The target is a trehalase-like N-terminal domain-containing protein from Bacteroidales, possibly just one domain of it: MDNLDYGVVGNCKTAALISKEGSIDWLCFPVFDSPSVFSKLLDNDKGGSFSFIVSDGYRITQNYFKETNILGTRFASDEGVFEVLDFMPRYKTREDEYYIPSEIYRYVRLIEGKPRFRINYTPVMCII

The starting design is a 63-residue minibinder: QSKNFQLFISKDGKSALLKIPNLGYISANYDIRLSDEEEEVEEEEMDEESKKAVESVLKLVNQ

Computed backbone of the complex, before any changes:
Amino acid sequence: MDNLDYGVVGNCKTAALISKEGSIDWLCFPVFDSPSVFSKLLDNDKGGSFSFIVSDGYRITQNYFKETNILGTRFASDEGVFEVLDFMPRYKTREDEYYIPSEIYRYVRLIEGKPRFRINYTPVMCII
Amino acid sequence: QSKNFQLFISKDGKSALLKIPNLGYISANYDIRLSDEEEEVEEEEMDEESKKAVESVLKLVNQ
């Protein structure tokens, strides 16, 4: 029984698959037909990921913000609470026009207390 | 050329932005603590497009 319960953050050009723990475990960048940069989803040992590492005392929940494509991952513990907002930005170029680059933002915000975490950026090692 | 992701930490220490405009091949780790006790941190400012993107998202999520 496989549980592939991954959040998706993307646009028409590419998408990131984000685990329930807020780890990007799959991404082809800058577009879908590019080589993967993170592929832990398929190769747990060498695939690479972009993750937030927290101590065992953190409880993690994840939801999309209502009526948006913004994925929120909340990390809560006795020492504090922070939240990661994952999205791909849009830049307004004109009144009704947007530029949608292949960029991924991970915005971390303090909710309360003094939370701690490690940002781990481990891309696929075979990229040349 | 290879580059890591970009990390910006707000001056008030209450937020951070991890931006992937160009992906690098070098692994990196950063230990972060956020605090409501303001500690002025000198960081490179985000460009205006990044600031606008974050502000736009914050308006949506804070409704």

Let's look at the site, which is mostly beta strand. Binder strand 2 makes backbone hydrogen bonds along target I104 to L110, and binder strand 3 does the same along target F117 to Y121. The binder's helix lies across a largely hydrophobic surface that includes target F65, I70, F87, Y91, Y105 and Y107.

Every structure and binding effect here is a model's prediction, with no experiment behind it. Each variant makes replacements in the best binder so far, the incumbent, and is compared with it.

## Variant 1: R33K+V61A

Binder R33, on strand 3, lies against target R116 despite their like charges. Binder V61, on the helix, touches target F65, I70 and L85.

The pair is predicted to be neutral, so we keep the starting design. K33 still meets target R116, while A61 reaches only target F65. Either the lost helix contacts matter little, or the lysine offsets them.

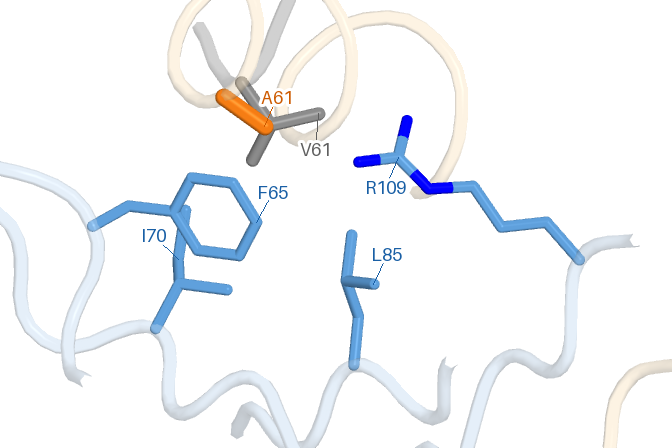
V61A beside target F65, I70, L85 and R109, with the old side chain gray, the new one orange and target residues blue. Throughout, dashed lines are the polar contacts of just the one model drawn; only those that persist from model to model count as bonds in the text.

## Variant 2: L23I+Y25K

In a binder loop, L23 rests against target F29 and V37, and Y25 against target I128.

This variant ranks level with the incumbent and is set aside. I23 keeps the same partners, while K25 only grazes target P123, M125 and I127. The ring at position 25 seems dispensable.

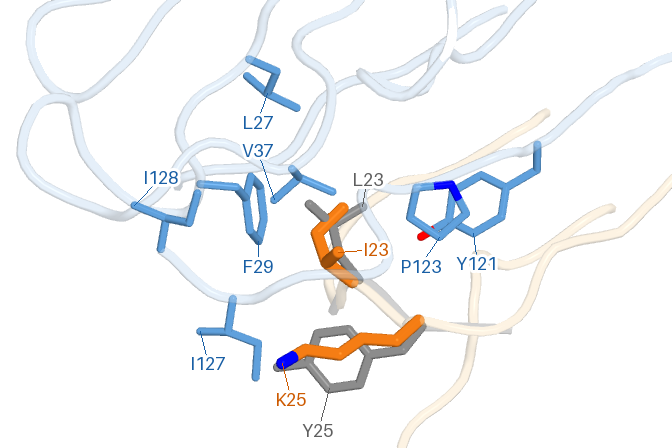
L23I+Y25K, with target residues including F29, V37, P123 and I128.

## Variant 3: N29T+A53V

On strand 3, N29 touches target R118 and hydrogen-bonds to target N120. On the helix, A53 faces target Y91 and Y105.

The modelled interaction gets stronger, and this becomes the incumbent. T29 contacts both old partners without the hydrogen bond, and V53 additionally reaches target F87 and P89. Valine probably fills hydrophobic space, and threonine suits a strand, but we cannot separate their contributions.

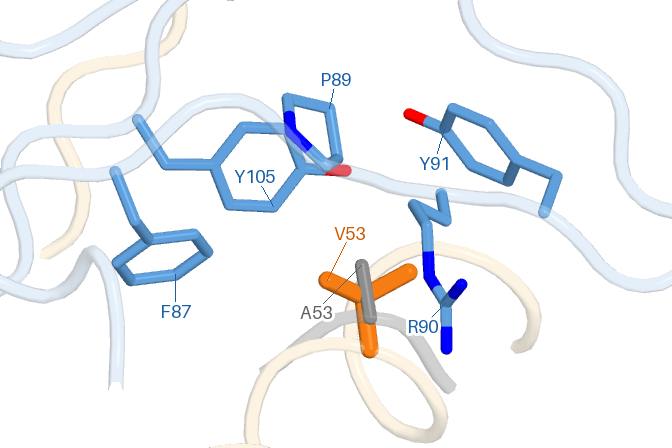
A53V among target F87, P89, R90, Y91 and Y105.

## Variant 4: L17I+V57P

Binder L17, on strand 2, lies against target Y105 and Y107. Binder V57, within the helix, meets target I70 and F87.

The result ranks far worse. I17 retains both tyrosines, but P57 loses target I70, and binder E49 and S50 lose their packing against target Y91 and Y105. Proline lacks the amide hydrogen a helix needs, so a distorted helix is the likely cause, though it is not tested alone.

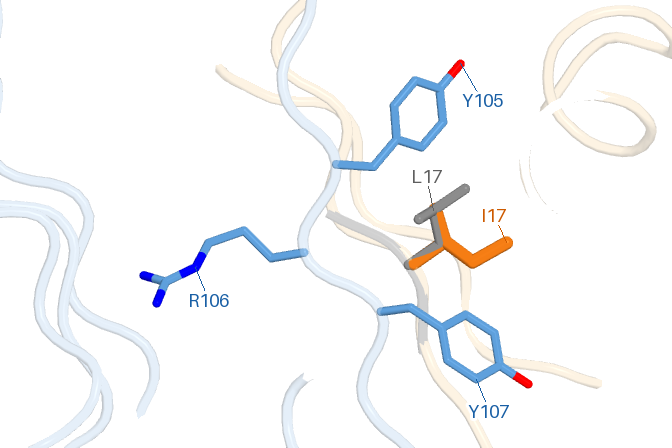
L17I beside target Y105, R106 and Y107.

## Variant 5: I32L+V54M

Binder I32 pairs its backbone with target F117 and touches both that residue and target I119. Binder V54 contacts target Y105 and Y107.

The modelled interaction is essentially unchanged, and the incumbent stays. L32 preserves the strand contacts, and M54 extends to target F87. Notice that an extra contact need not improve a design.

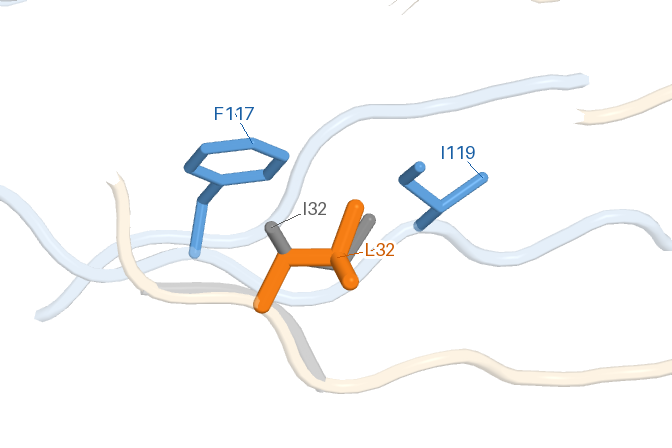
I32L beside target F117 and I119.

## Variant 6: Y30L+L34I

Binder Y30 shares a backbone hydrogen bond with target I119. Just beyond strand 3, L34 nestles among target L110, P115 and F117 and bonds to the backbone of that proline.

This pair scores far below the incumbent. The binder cannot be placed reliably, so we have no new contacts to read. Branching near the backbone may fit poorly at 34, or losing the ring at 30 may matter.

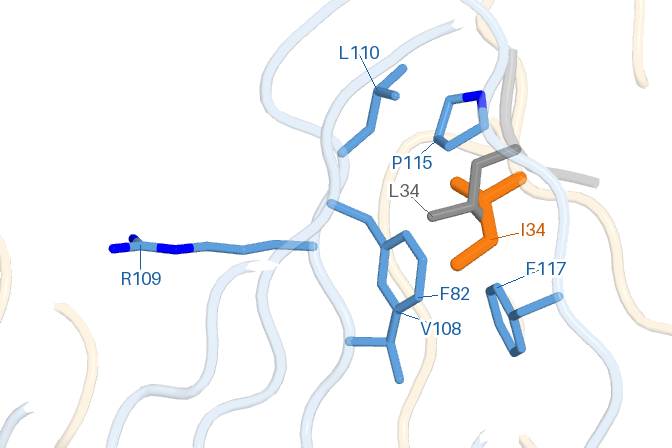
L34I with target residues including L110, P115 and F117.

## Variant 7: S27F+Y30F

Binder S27, in the loop before strand 3, only brushes target Y121, T122 and P123. Binder Y30 has its backbone bond to target I119.

Together the replacements are predicted to be strongly deleterious, and no dependable bound arrangement emerges. Phenylalanine may be too bulky for the loop, though we cannot exclude a role for the hydroxyl lost at 30.

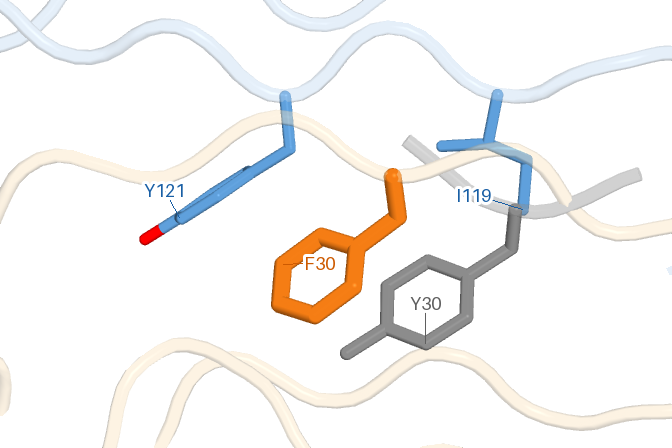
Y30F beside target I119 and Y121.

## Variant 8: L58R

On the binder's helix, L58 leans against target Y107.

The modelled interaction gets weaker. R58 keeps that contact and hydrogen-bonds to the tyrosine, and binder K19 gains a salt bridge to target E103. However, binder S15 loses its own bond to target Y107, and binder V54 loses target Y105. The long, charged side chain apparently disturbs a patch that leucine fits well.

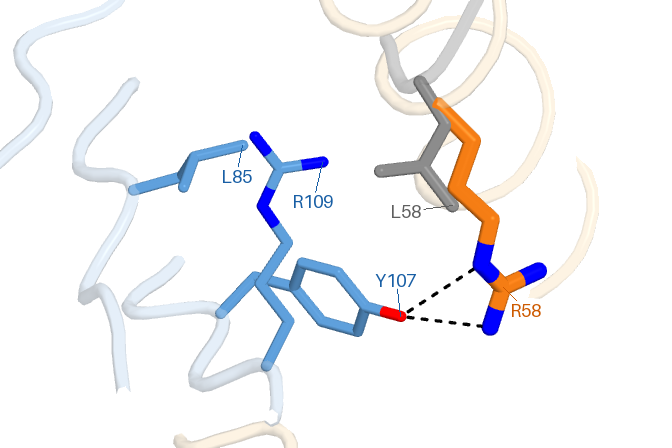
L58R near target L85, Y107 and R109.

## Variant 9: A16D+V61N

Binder A16 pairs through its backbone with target V108, and binder V61 touches target F65, I70 and L85.

The variant ranks far worse, with no trustworthy placement on the target. Burying a charge at the strand junction could be costly, as could putting an amide against a hydrophobic patch. Either or both may be responsible.

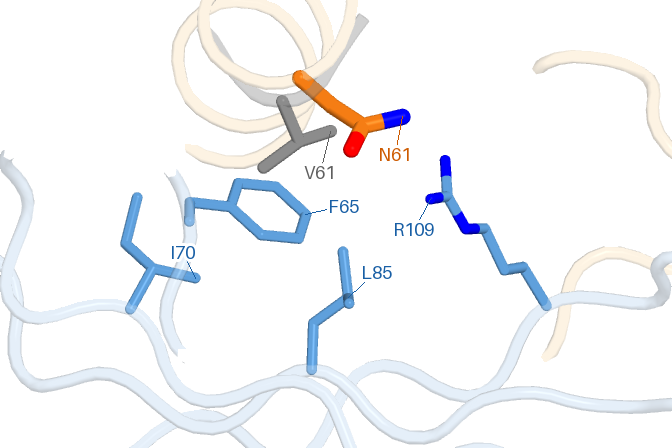
V61N beside target F65, I70, L85 and R109.

## Variant 10: Y30H+V61I

We return to binder Y30, backbone-bonded to target I119, and binder V61, beside target F65, I70 and L85.

The predicted effect is neutral, and neither replacement is kept. H30 preserves the backbone bond, while I61 loses target L85. Nearby, binder L60 gains target T68, and binder N62 loses its hydrogen bond to target R109. Tyrosine is evidently not essential at 30, at least in this combination.

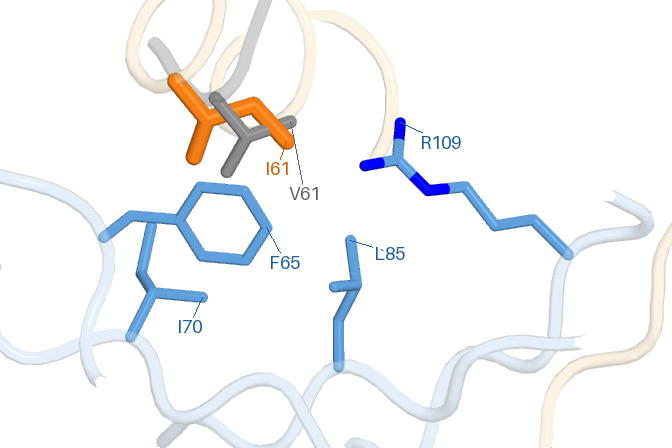
V61I beside target F65, I70, L85 and R109.

## Variant 11: I26R+A28T

Binder I26 makes only glancing contact with target Y121 and P123, and binder A28 pairs with the backbone of target Y121.

This scores about the same as the incumbent, which stays. R26 remains peripheral and T28 keeps the backbone bond. Presumably neither side chain contributes much to the interface.

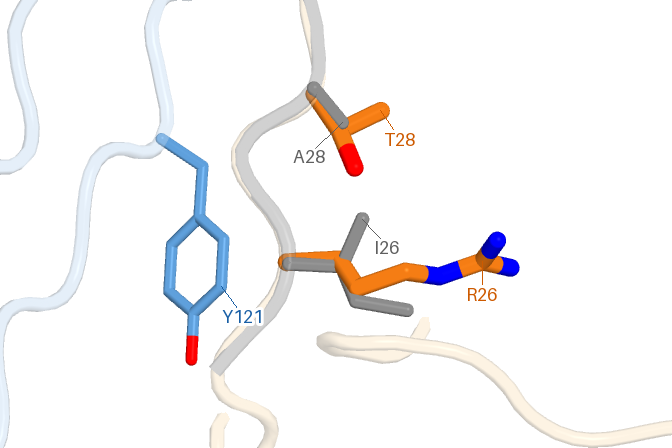
I26R+A28T near target Y121.

## Variant 12: A16S+L34F

Binder A16 is backbone-bonded to target V108, and binder L34 sits among target L110, P115 and F117.

The pair is predicted to be deleterious. Yet both positions keep their backbone bonds, and F34 adds target F82 and V108, so the contacts do not explain the result. Crowding at 34 or a poorly accommodated hydroxyl at 16 are possibilities.

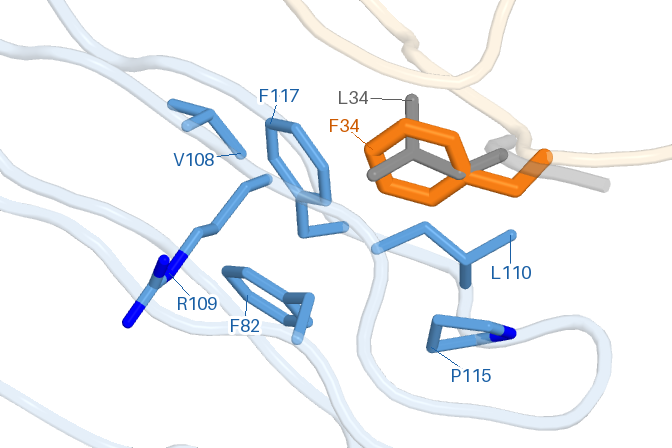
L34F among target F82, V108, R109, L110, P115 and F117.

## Variant 13: S27M

Here the only replacement is at binder S27, which skims target Y121, T122 and P123.

It ranks worse than the incumbent. M27 settles against target T122, and binder K19 gains a salt bridge to target E103, neither of which accounts for a loss. Perhaps this loop accommodates large side chains poorly, which would also fit the variant containing S27F.

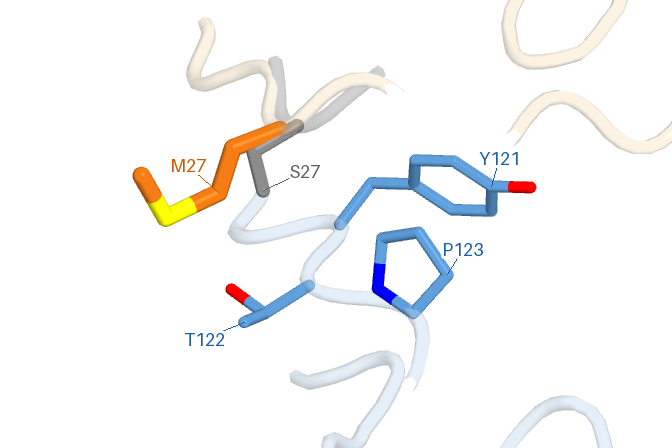
S27M beside target Y121, T122 and P123.

## Variant 14: P21K

Binder P21, just after strand 2, has only marginal contact with target F29, S102 and E103.

The replacement is predicted to be beneficial, and we carry it forward. K21 lies against target E103, binder Y25 gains target V37, and binder T29 hydrogen-bonds to target N120. A positive charge near the glutamate plausibly helps, although no salt bridge is seen. Removing proline may also let the loop relax.

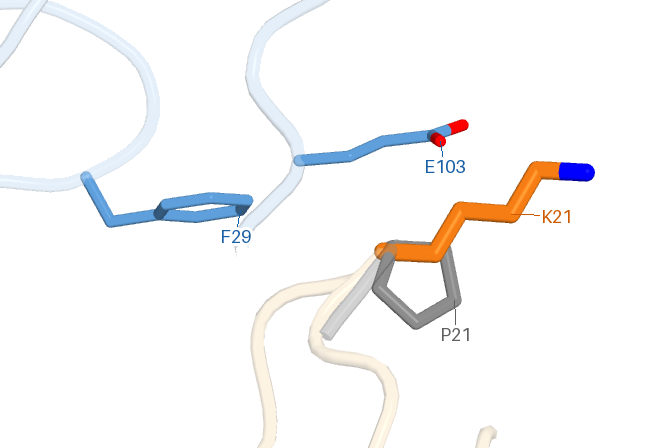
P21K near target F29 and E103.

## Variant 15: I20L+S27P

Binder I20 touches target F29, F50 and I104, pairing with the backbone of the last. Binder S27 still just brushes target Y121 to P123.

This variant scores above the incumbent and takes its place. L20 keeps the backbone bond and trades target F29 for R106, while P27 rests on target P123. Binder Y25 loses contacts, and binder T29 trades its hydrogen bond for packing. Compact, rigid proline may preshape the loop, or leucine may fit better; the pair shares the credit.

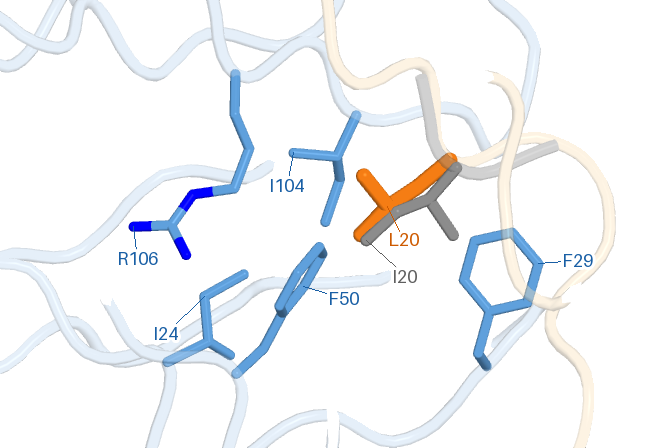
I20L among target I24, F29, F50, I104 and R106.

## Variant 16: L18R+K21D

In the middle of strand 2, L18 contacts target F50, R106 and I119 and pairs with that arginine's backbone. Binder K21 adjoins target E103.

The modelled interaction gets much weaker. The binder shifts, neither new residue holds a stable contact, and binder K14 loses its backbone bond to target L110. Arginine probably cannot occupy the leucine's largely hydrophobic seat, and aspartate may repel target E103.

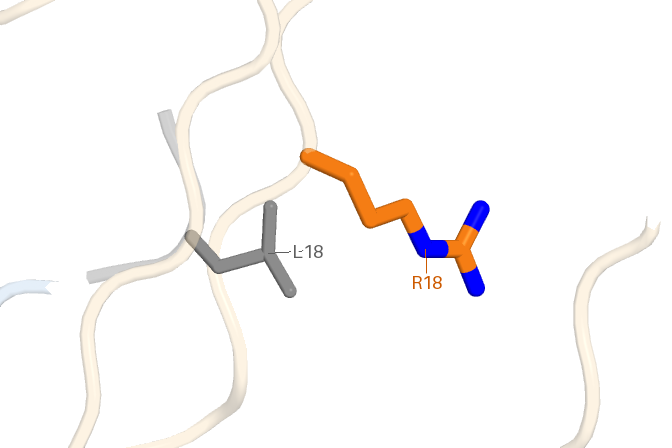
L18R, with the old binder laid onto the new pose and no target residue near enough to draw.

## Variant 17: I32V

Binder I32 lies against target F117 and I119, with a backbone bond to the former.

The ranking hardly moves, and we keep the incumbent. V32 makes the same contacts, as leucine does, suggesting that several aliphatic shapes serve here.

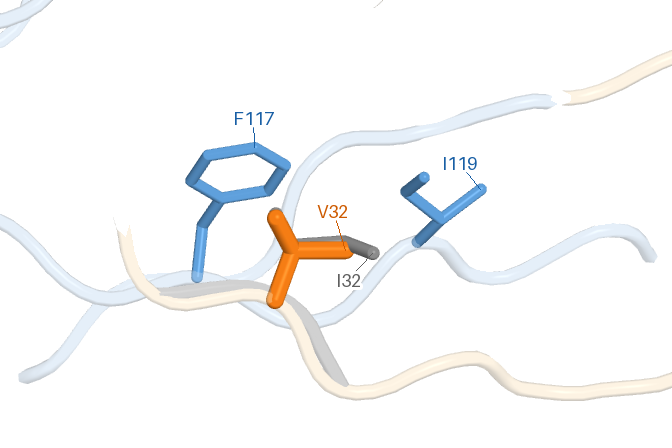
I32V beside target F117 and I119.

## The resulting design

The best design is variant 15, carrying I20L+P21K+S27P+N29T+A53V. It ranks far better than the start, and its interface is predicted with confidence.

Its sequence is: QSKNFQLFISKDGKSALLKLKNLGYIPATYDIRLSDEEEEVEEEEMDEESKKVVESVLKLVNQ

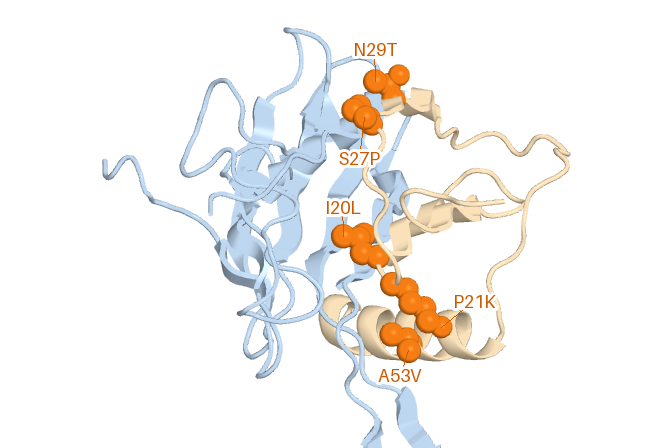
The final complex, with the target pale blue, the binder pale orange and side chains that differ from the start as orange spheres.

So what does this target want? The predictions favor backbone pairing on both sides: binder 14, 16, 18 and 20 with target L110, V108, R106 and I104, and binder 28, 30, 32 and 34 with target Y121, I119, F117 and P115. Along that framework, they favor leucines at binder 18 and 20 against target F50, leucine at 34 against target F117, and alanine at 16. Position 32 accepts isoleucine, leucine or valine.

On the helix, the predictions favor aliphatic side chains at binder 53, 54, 57 and 58 over the target's aromatic surface, while 61 tolerates some variation in hydrophobic size. In the loops, lysine at binder 21, beside target E103, is the one gain isolated by a single replacement. Leucine at 20, proline at 27, threonine at 29 and valine at 53 are supported only in pairs.

The predictions argue directly against arginine at binder 58 and methionine at 27. With less certainty, since these replacements come in pairs, they also warn against proline within the helix, polar residues at 16 or 61, a charge at 18, an acid at 21 and a reshaped side chain at 34. Above all, they favor keeping the paired strands and their hydrophobic seats intact over simply adding contacts.